A minibinder for an ABC transporter ATP-binding protein

The surface this binder covers is a patchwork of short helical stretches and loops, with acidic and basic side chains scattered among hydrophobic ones. It belongs to an ABC transporter ATP-binding protein, or possibly one domain of it. The binder has 67 residues and meets this surface mainly with its second and third helices. All structures and binding changes here are computed by a model, and none is measured.

Target sequence: MRVELSGVSKGRRGVALPETTAAFASGRASLVVAETEQRPTVLGLIASGRMRPDSGSVTIDGEADAGALRRRVALIDAPDVSDPAPNVALAGVIAEELMFAGLRSDPISARRWLHQHGVRGLSRVPIADVVPAVRLRLLLELAVLRPGVDAIVLVSPDRHGGDPRSWWALAGEFAARGLAVLVISGEASAALLAATPKTSRPRPDRLRLRAGAPLARGARR

Starting binder: MKDEFLQRRAKELMDAVDNGDISSREEALEPARMLLRLAIYLKNDEKIYEKVEKALEMAFENPDRFE

Modelled complex:
Amino acid sequence: MRVELSGVSKGRRGVALPETTAAFASGRASLVVAETEQRPTVLGLIASGRMRPDSGSVTIDGEADAGALRRRVALIDAPDVSDPAPNVALAGVIAEELMFAGLRSDPISARRWLHQHGVRGLSRVPIADVVPAVRLRLLLELAVLRPGVDAIVLVSPDRHGGDPRSWWALAGEFAARGLAVLVISGEASAALLAATPKTSRPRPDRLRLRAGAPLARGARR
Amino acid sequence: MKDEFLQRRAKELMDAVDNGDISSREEALEPARMLLRLAIYLKNDEKIYEKVEKALEMAFENPDRFE
């Protein structure tokens, strides 16, 4: 599957989101830069069919189908919109996600799920206190439990701090499972990831998801 | 049974978006967050998404409306 955002914008003169073009497809992790407190979340909402753009278009496999986008694209950890409340114990976050996946969500099932992921001892820890790499992995693993999900939009993982290579590797892992993965990050993270050599794999399209413009690396010395 | 309770909750939140005196960004986001969760569970009900979109636009498109 392939999702394309073609010149999407939101708000008067793009105040909520300036004109943005991006794409993500099955088996690939793609990176797009959006900065300011609300633009990453607005872009994630549009990319997942949860908000209409004021201009431009979003397509899934060439079709304008917001219903399919909402069913197939999981919006992960988006600030203000889909991020867990910070004071909720990890087991409570897991139970809620299991419930929305249509699975058993009682306290025993939530703790069993955490045990299966090697973090049972974190059950009573508020999710804000969980190490970012563990937080993001657990939220991604929960999202793909929901039937019909075959794409992920991960919003601003760099806001939690730490090394961007960690969540980028995690995005690559889920892409290797066949998912379409879009990560929305800040410019500093994108620059760090662009500087990291990848000798055995094609470089993901970090800032330009469509062909047609010269790549900065390929066009200069 | 459980779906009936969640449908009632969704209607209450949708009415709050249409008829509520929303005076802050947080007041717009509160129903939007819950409606997004309920929409997933209720198999992406289109009426719910109409109200989600309205509430999200109040919160994100015109941020200075609450100043």

Each round makes one or more replacements in the binder and compares the result with the reference, the best design so far.

Problem: Imagine a binder that differs from the reference only by Phe60Gln. How would its affinity compare?

Solution: Predicted affinity is far lower. Phe60, on helix 3, rests against the target's Gln38, Thr41, Val42 and Val81, and with glutamine the model cannot place the binder reliably. A polar amide probably suits this largely nonpolar patch poorly.

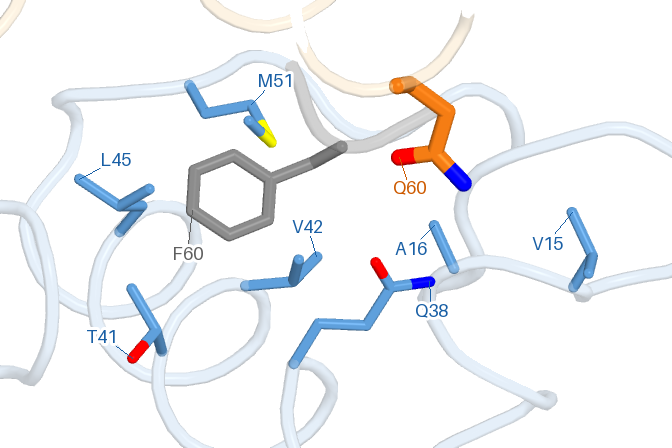
Phe60Gln overlaid on the reference pose near the target's Gln38, Thr41 and Val42, with the old side chain gray, the new one orange and target residues blue. Dashes in these pictures mark polar contacts in a single prediction; only those that persist from model to model count as bonds in the text.

Problem: How would Glu46Leu change the binder's engagement with the target?

Solution: It weakens predicted engagement. Glu46, on helix 3, forms a salt bridge with the target's Arg70. Leucine has no charge to offer and finds no lasting contact, which likely explains the loss.

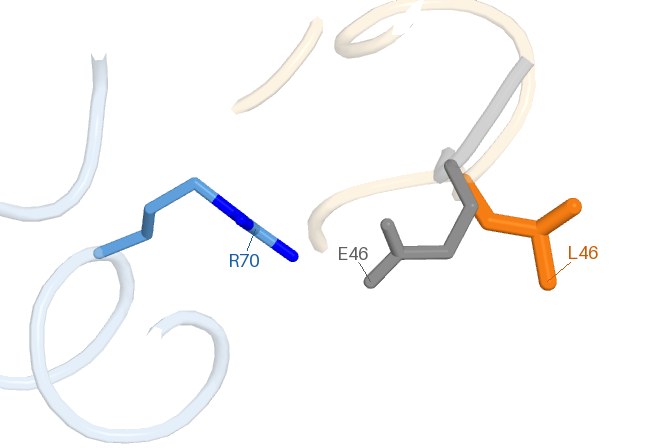
Glu46Leu with the target's Arg70.

Problem: If Leu29Ile, Tyr41Asn and Glu57Asn were the only differences, would binding remain the same?

Solution: No, predicted binding falls sharply. On helix 2, Ile29 and Asn41 still touch the target's Asp80 and Phe100, respectively. On helix 3, Asn57 trades glutamate's salt bridge and packing with the target's Lys10 for a hydrogen bond. The whole binder also shifts, and no single replacement can be blamed.

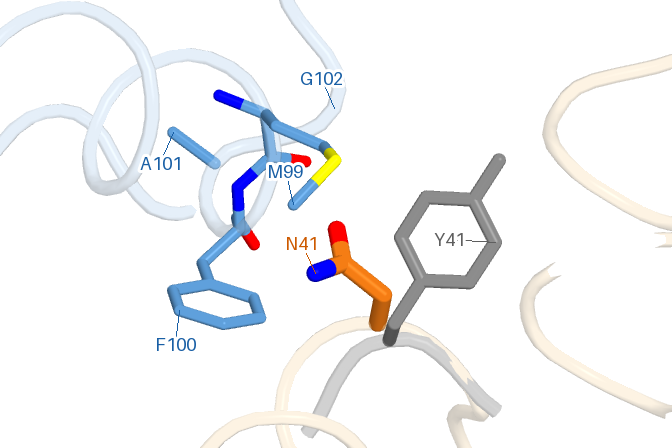
Tyr41Asn with the target's Met99, Phe100, Ala101 and Gly102.

Problem: How would the affinity of a Leu29Ser variant compare with the reference?

Solution: Modelled affinity is lower. Serine touches the target's Asp80 as leucine does, but the binder's Arg33, one turn along helix 2, loses its hydrogen bond to that residue's backbone. Leucine's bulk may help hold this arrangement together.

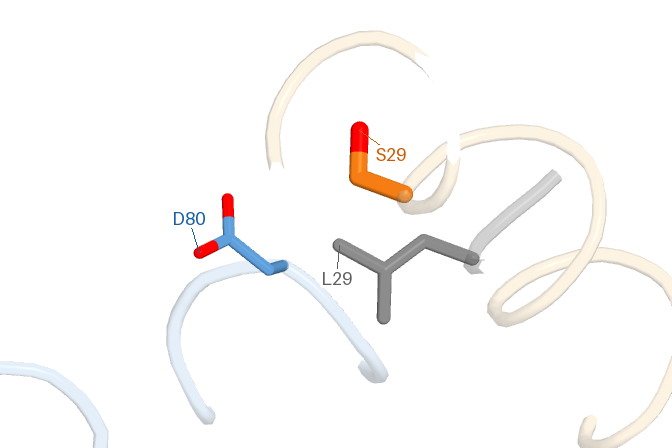
Leu29Ser with the target's Asp80.

Problem: What would Leu38Phe, Val52Glu and Glu53His together do to engagement?

Solution: They weaken it greatly in the prediction, and no reliable pose emerges. The binder's Leu38 and Val52 only graze the target's Phe100 and Arg50. Glu53, on helix 3, does more, packing against the target's Arg52 with a salt bridge and a hydrogen bond to its backbone. Losing that acid is a plausible cause, but the other replacements could also disturb the binder's fold.

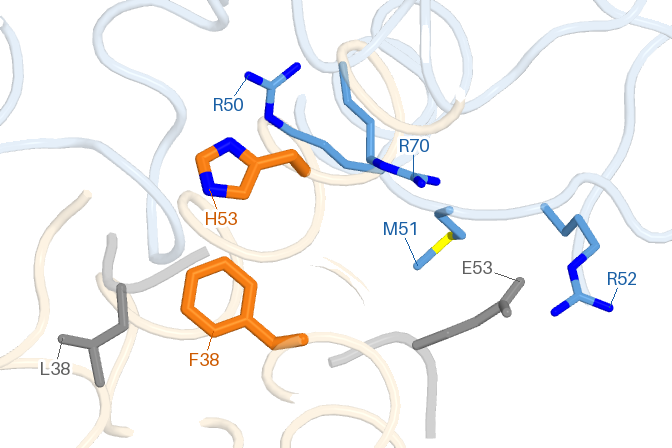
Glu53His and Leu38Phe overlaid on the reference pose, with the target's Arg50, Met51, Arg52 and Arg70.

Problem: Would binding stay the same with Lys2Tyr, Leu38Phe and Ile40His?

Solution: No, it is predicted to decrease. Binder positions 2 and 38 lose their faint contacts with the target's Met99 and Phe100. Ile40, on helix 2, lies against the target's Arg146, whereas histidine only brushes Arg146 and Phe100. Looser packing may be responsible, though the three effects cannot be separated.

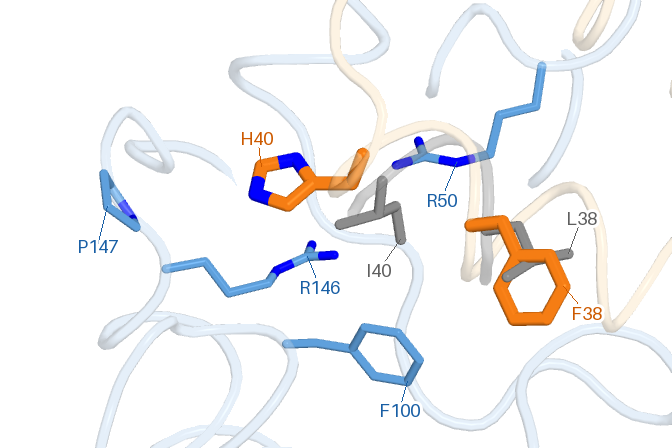
Ile40His and Leu38Phe with the target's Arg50, Phe100 and Arg146.

Problem: Imagine the reference with only Tyr49Leu. How would its affinity compare?

Solution: Computed affinity is far lower. Both side chains, on helix 3, pack against the target's Arg70, so the contacts do not explain the drop. An aromatic ring can stack against arginine in a way leucine cannot, which is one possible reason.

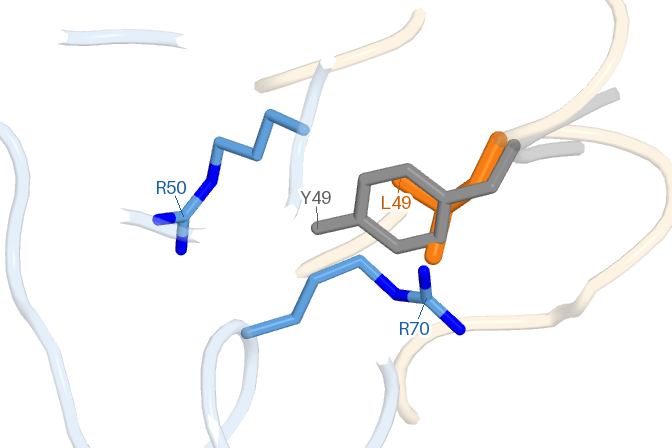
Tyr49Leu with the target's Arg50 and Arg70.

Problem: How would Asp3Glu, Arg33Lys and Tyr49Asp change engagement?

Solution: Predicted engagement is much weaker, with no dependable pose. In the reference, Asp3 makes no stable target contact. Arg33 packs on the target's Asp80 and Val81, bonds to the backbone of Asp80 and Asp83, and pairs with Asp83's charge. Tyr49 loses its ring beside the target's Arg70 again, making it a suspect, but this round does not isolate it.

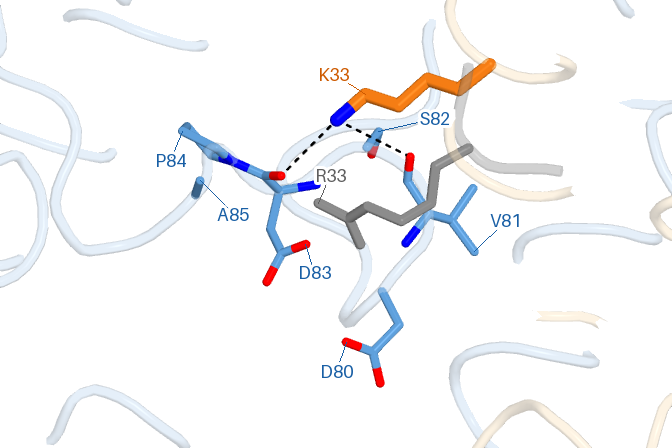
Arg33Lys with the target's loop from Asp80 to Ala85.

Problem: If Arg37Gln were the only difference, would binding remain the same?

Solution: No, modelled binding decreases. Arg37, on helix 2, forms salt bridges with the target's Glu96 and Glu97 while packing on Glu96 and Phe100. Glutamine keeps only the Phe100 contact, suggesting that this acidic pair favors a positive partner.

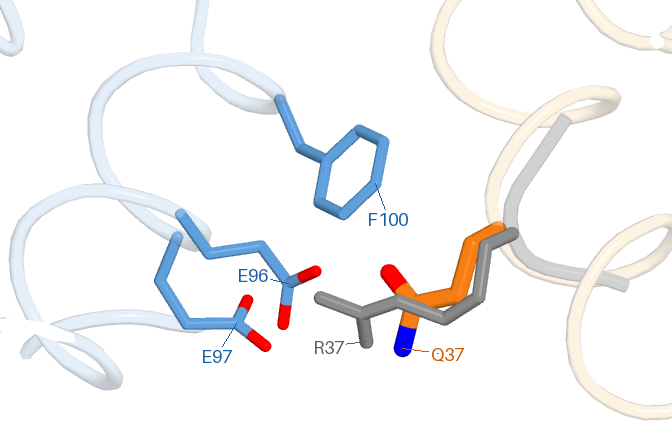
Arg37Gln with the target's Glu96, Glu97 and Phe100.

Problem: How would affinity compare in a variant carrying Arg37Ile, Tyr41Glu and Glu61Tyr?

Solution: Predicted affinity is far lower. Ile37 keeps the target's Phe100 but gives up both salt bridges, and Glu41 scarcely reaches Phe100. Tyr61, on helix 3, lies against the target's Lys10 and Ala16, where glutamate touched Gly11. Lys10 switches its salt bridge from the binder's Glu57 to Glu53, which loses its hydrogen bond to the target's Arg52 backbone. Any of these changes could contribute.

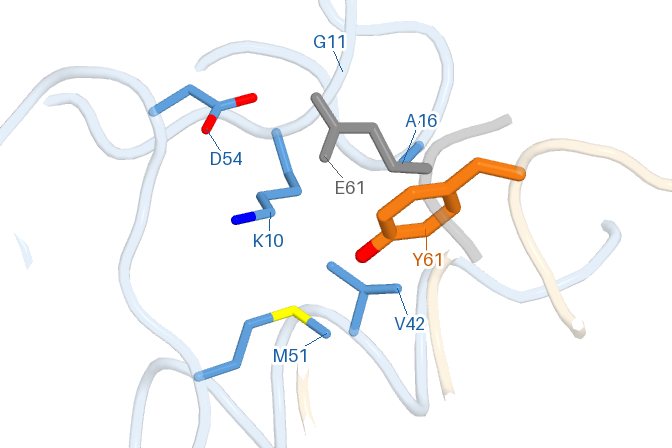
Glu61Tyr with the target's Lys10, Gly11, Ala16 and Asp54.

Problem: How would Arg25Glu change engagement?

Solution: It greatly weakens predicted engagement. Arg25, on helix 2, forms a salt bridge with the target's Asp80, while glutamate makes no lasting contact and is probably repelled. The binder's Arg33 also loses its bond to the Asp80 backbone. A new contact between the binder's Tyr41 and the target's Met99 does not make up for this.

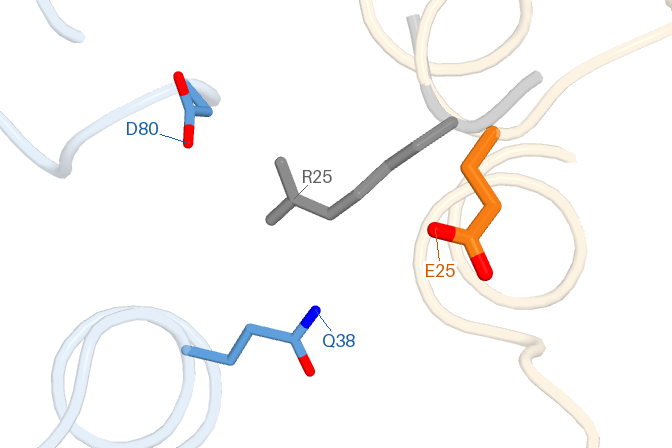
Arg25Glu with the target's Gln38 and Asp80.

Problem: Would binding remain the same with Tyr41Arg alone?

Solution: No, predicted binding increases, and this variant becomes the reference. Arginine keeps tyrosine's contact with the target's Phe100 and also reaches Gly102. The binder's Met34 and Leu38 now pack on Phe100 too. No new salt bridge appears, so the gain may come from a long, flexible side chain letting helix 2 settle around that ring.

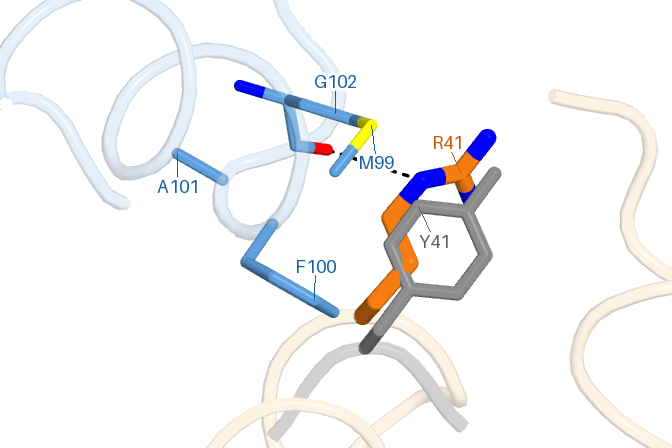
Tyr41Arg with the target's Met99, Phe100, Ala101 and Gly102.

Problem: Imagine the reference with Arg33Lys, Arg37Lys and Ile40Lys. How would its affinity compare?

Solution: Predicted affinity is comparable, so the reference stays. Lys33 keeps its bonds to the target's Asp83 but lets go of Asp80. Lys37 pairs with the target's Glu96, and Lys40 takes over Glu97, though it sits near the like charge of Arg146. Together with small packing changes elsewhere, these gains and losses seem to cancel.

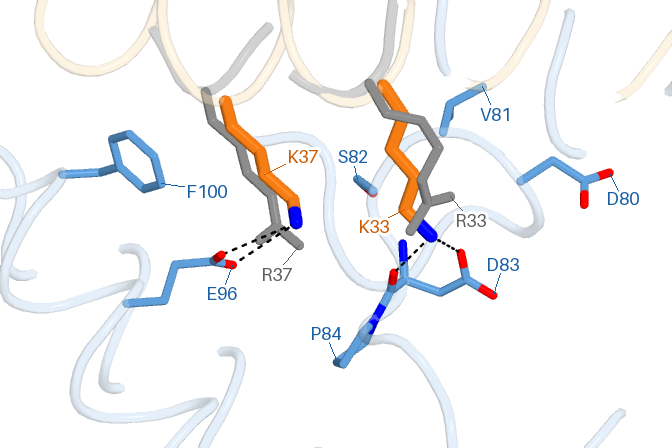
Arg33Lys and Arg37Lys with the target's Asp80, Asp83, Glu96 and Phe100.

Problem: How would Met1Ser, Phe60Leu and Glu61Val change engagement?

Solution: They strengthen predicted engagement, and all three enter the reference. Ser1 gives up methionine's contact with the target's Met99. Leu60 touches fewer target residues than phenylalanine, but keeps Gln38 and Val42 and adds a backbone hydrogen bond to Gln38. Val61 removes a negative charge near the target's Asp54 and packs on Lys10, Ala16 and Met51. The binder's Tyr49 and Leu56 also gain contacts with the target's Arg50 and Val81, respectively. A better nonpolar fit for helix 3 is a reasonable reading, but the credit belongs to the set.

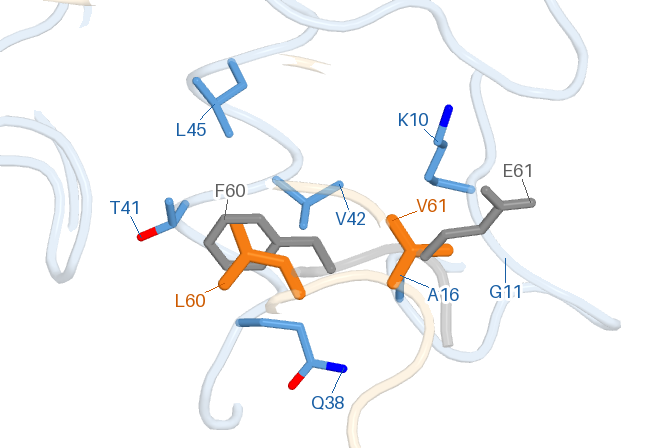
Phe60Leu and Glu61Val with the target's Lys10, Ala16, Gln38 and Val42.

Problem: If Arg33Lys were the only difference, would binding remain the same?

Solution: Yes, modelled binding is about the same, and arginine stays. Lysine loses the target's Asp80 but keeps the packing on Val81 and both the salt bridge and backbone hydrogen bond with Asp83. Those retained contacts appear to be enough.

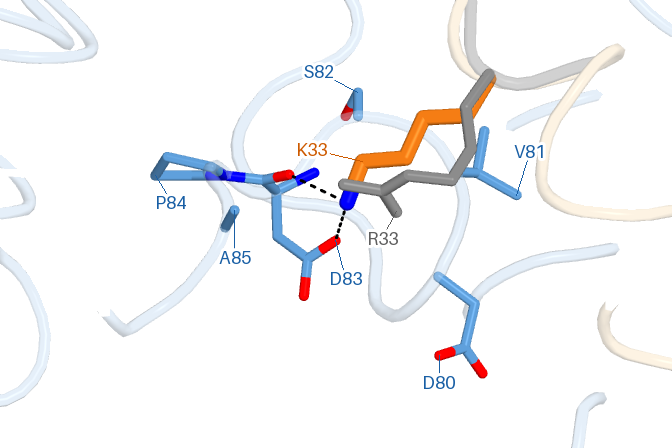
Arg33Lys with the target's Asp80, Val81 and Asp83.

Problem: How would the affinity of a Phe5Glu variant compare?

Solution: Predicted affinity is roughly unchanged, and the replacement is not kept. Position 5 is on helix 1, where neither side chain makes stable contact with the target. That is probably why such a large chemical change matters so little.

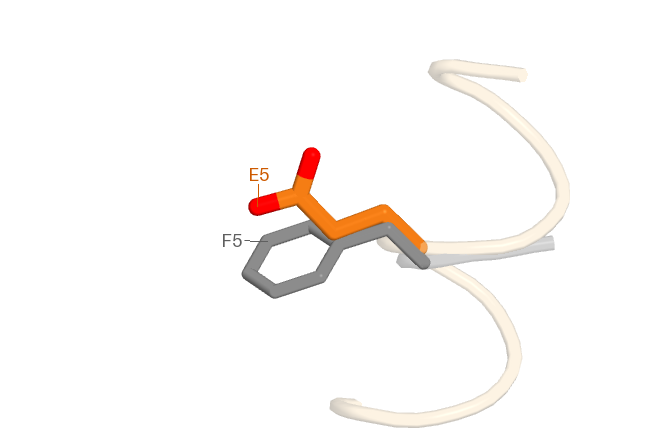
Phe5Glu, with no target residue close enough to draw.

Problem: What would Arg25Val, Ala39Ser and Ile40Tyr do to engagement?

Solution: They weaken predicted engagement. Val25 loses the salt bridge to the target's Asp80, position 39 has no steady contact either way, and Tyr40 packs on the target's Arg146 as isoleucine does. The binder's Leu36 and Leu56 also slip off the target's Val81. The missing salt bridge is a likely contributor, though it is not isolated here.

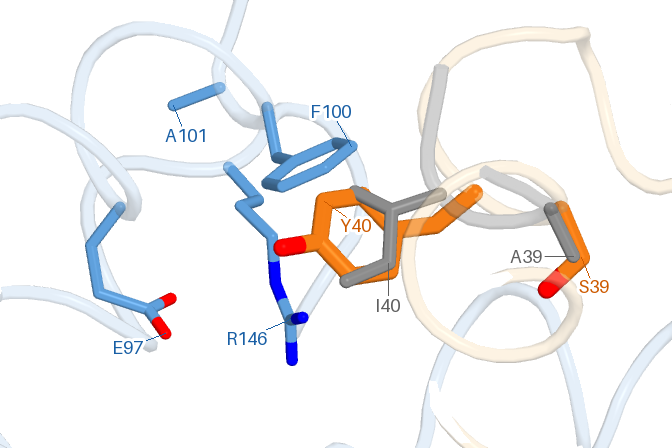
Ile40Tyr and Ala39Ser with the target's Glu97, Phe100 and Arg146.

The best design overall carries Met1Ser, Tyr41Arg, Phe60Leu and Glu61Val. It is predicted to bind far better than the starting binder, with a confidently modelled interface.

Final binder: SKDEFLQRRAKELMDAVDNGDISSREEALEPARMLLRLAIRLKNDEKIYEKVEKALEMALVNPDRFE

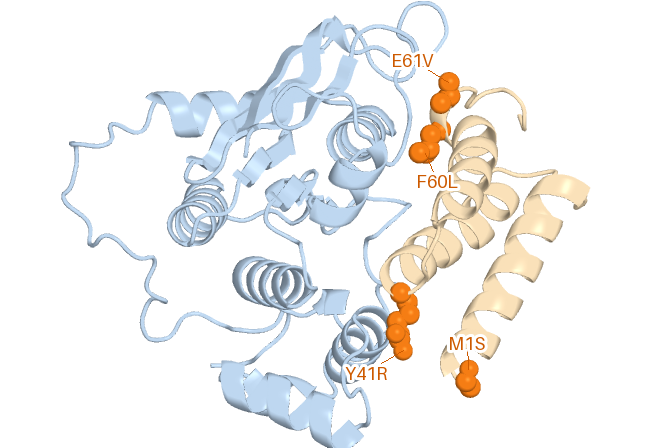
The whole final complex, with the target pale blue, the binder pale orange and side chains that differ from the start as orange spheres.

For this target, the predictions favor positive charges along helix 2: Arg25 facing the target's Asp80, arginine or lysine at 33 facing Asp83, and a basic residue at 37 facing Glu96 and Glu97. On the same helix, they prefer leucine to serine at 29, and arginine to tyrosine at 41, beside the target's Phe100.

Along helix 3, they favor Glu46 and the ring of Tyr49 at the target's Arg70. Glu53 and Glu57 pair with the target's Arg52 and Lys10, although neither is tested alone. Binder position 60 appears to need a hydrophobic side chain, and Leu60 with Val61 is the best combination seen. The changes to avoid are reversing the charge at 25, removing it at 37 or 46, giving up the ring at 49, and putting a polar residue such as glutamine at 60.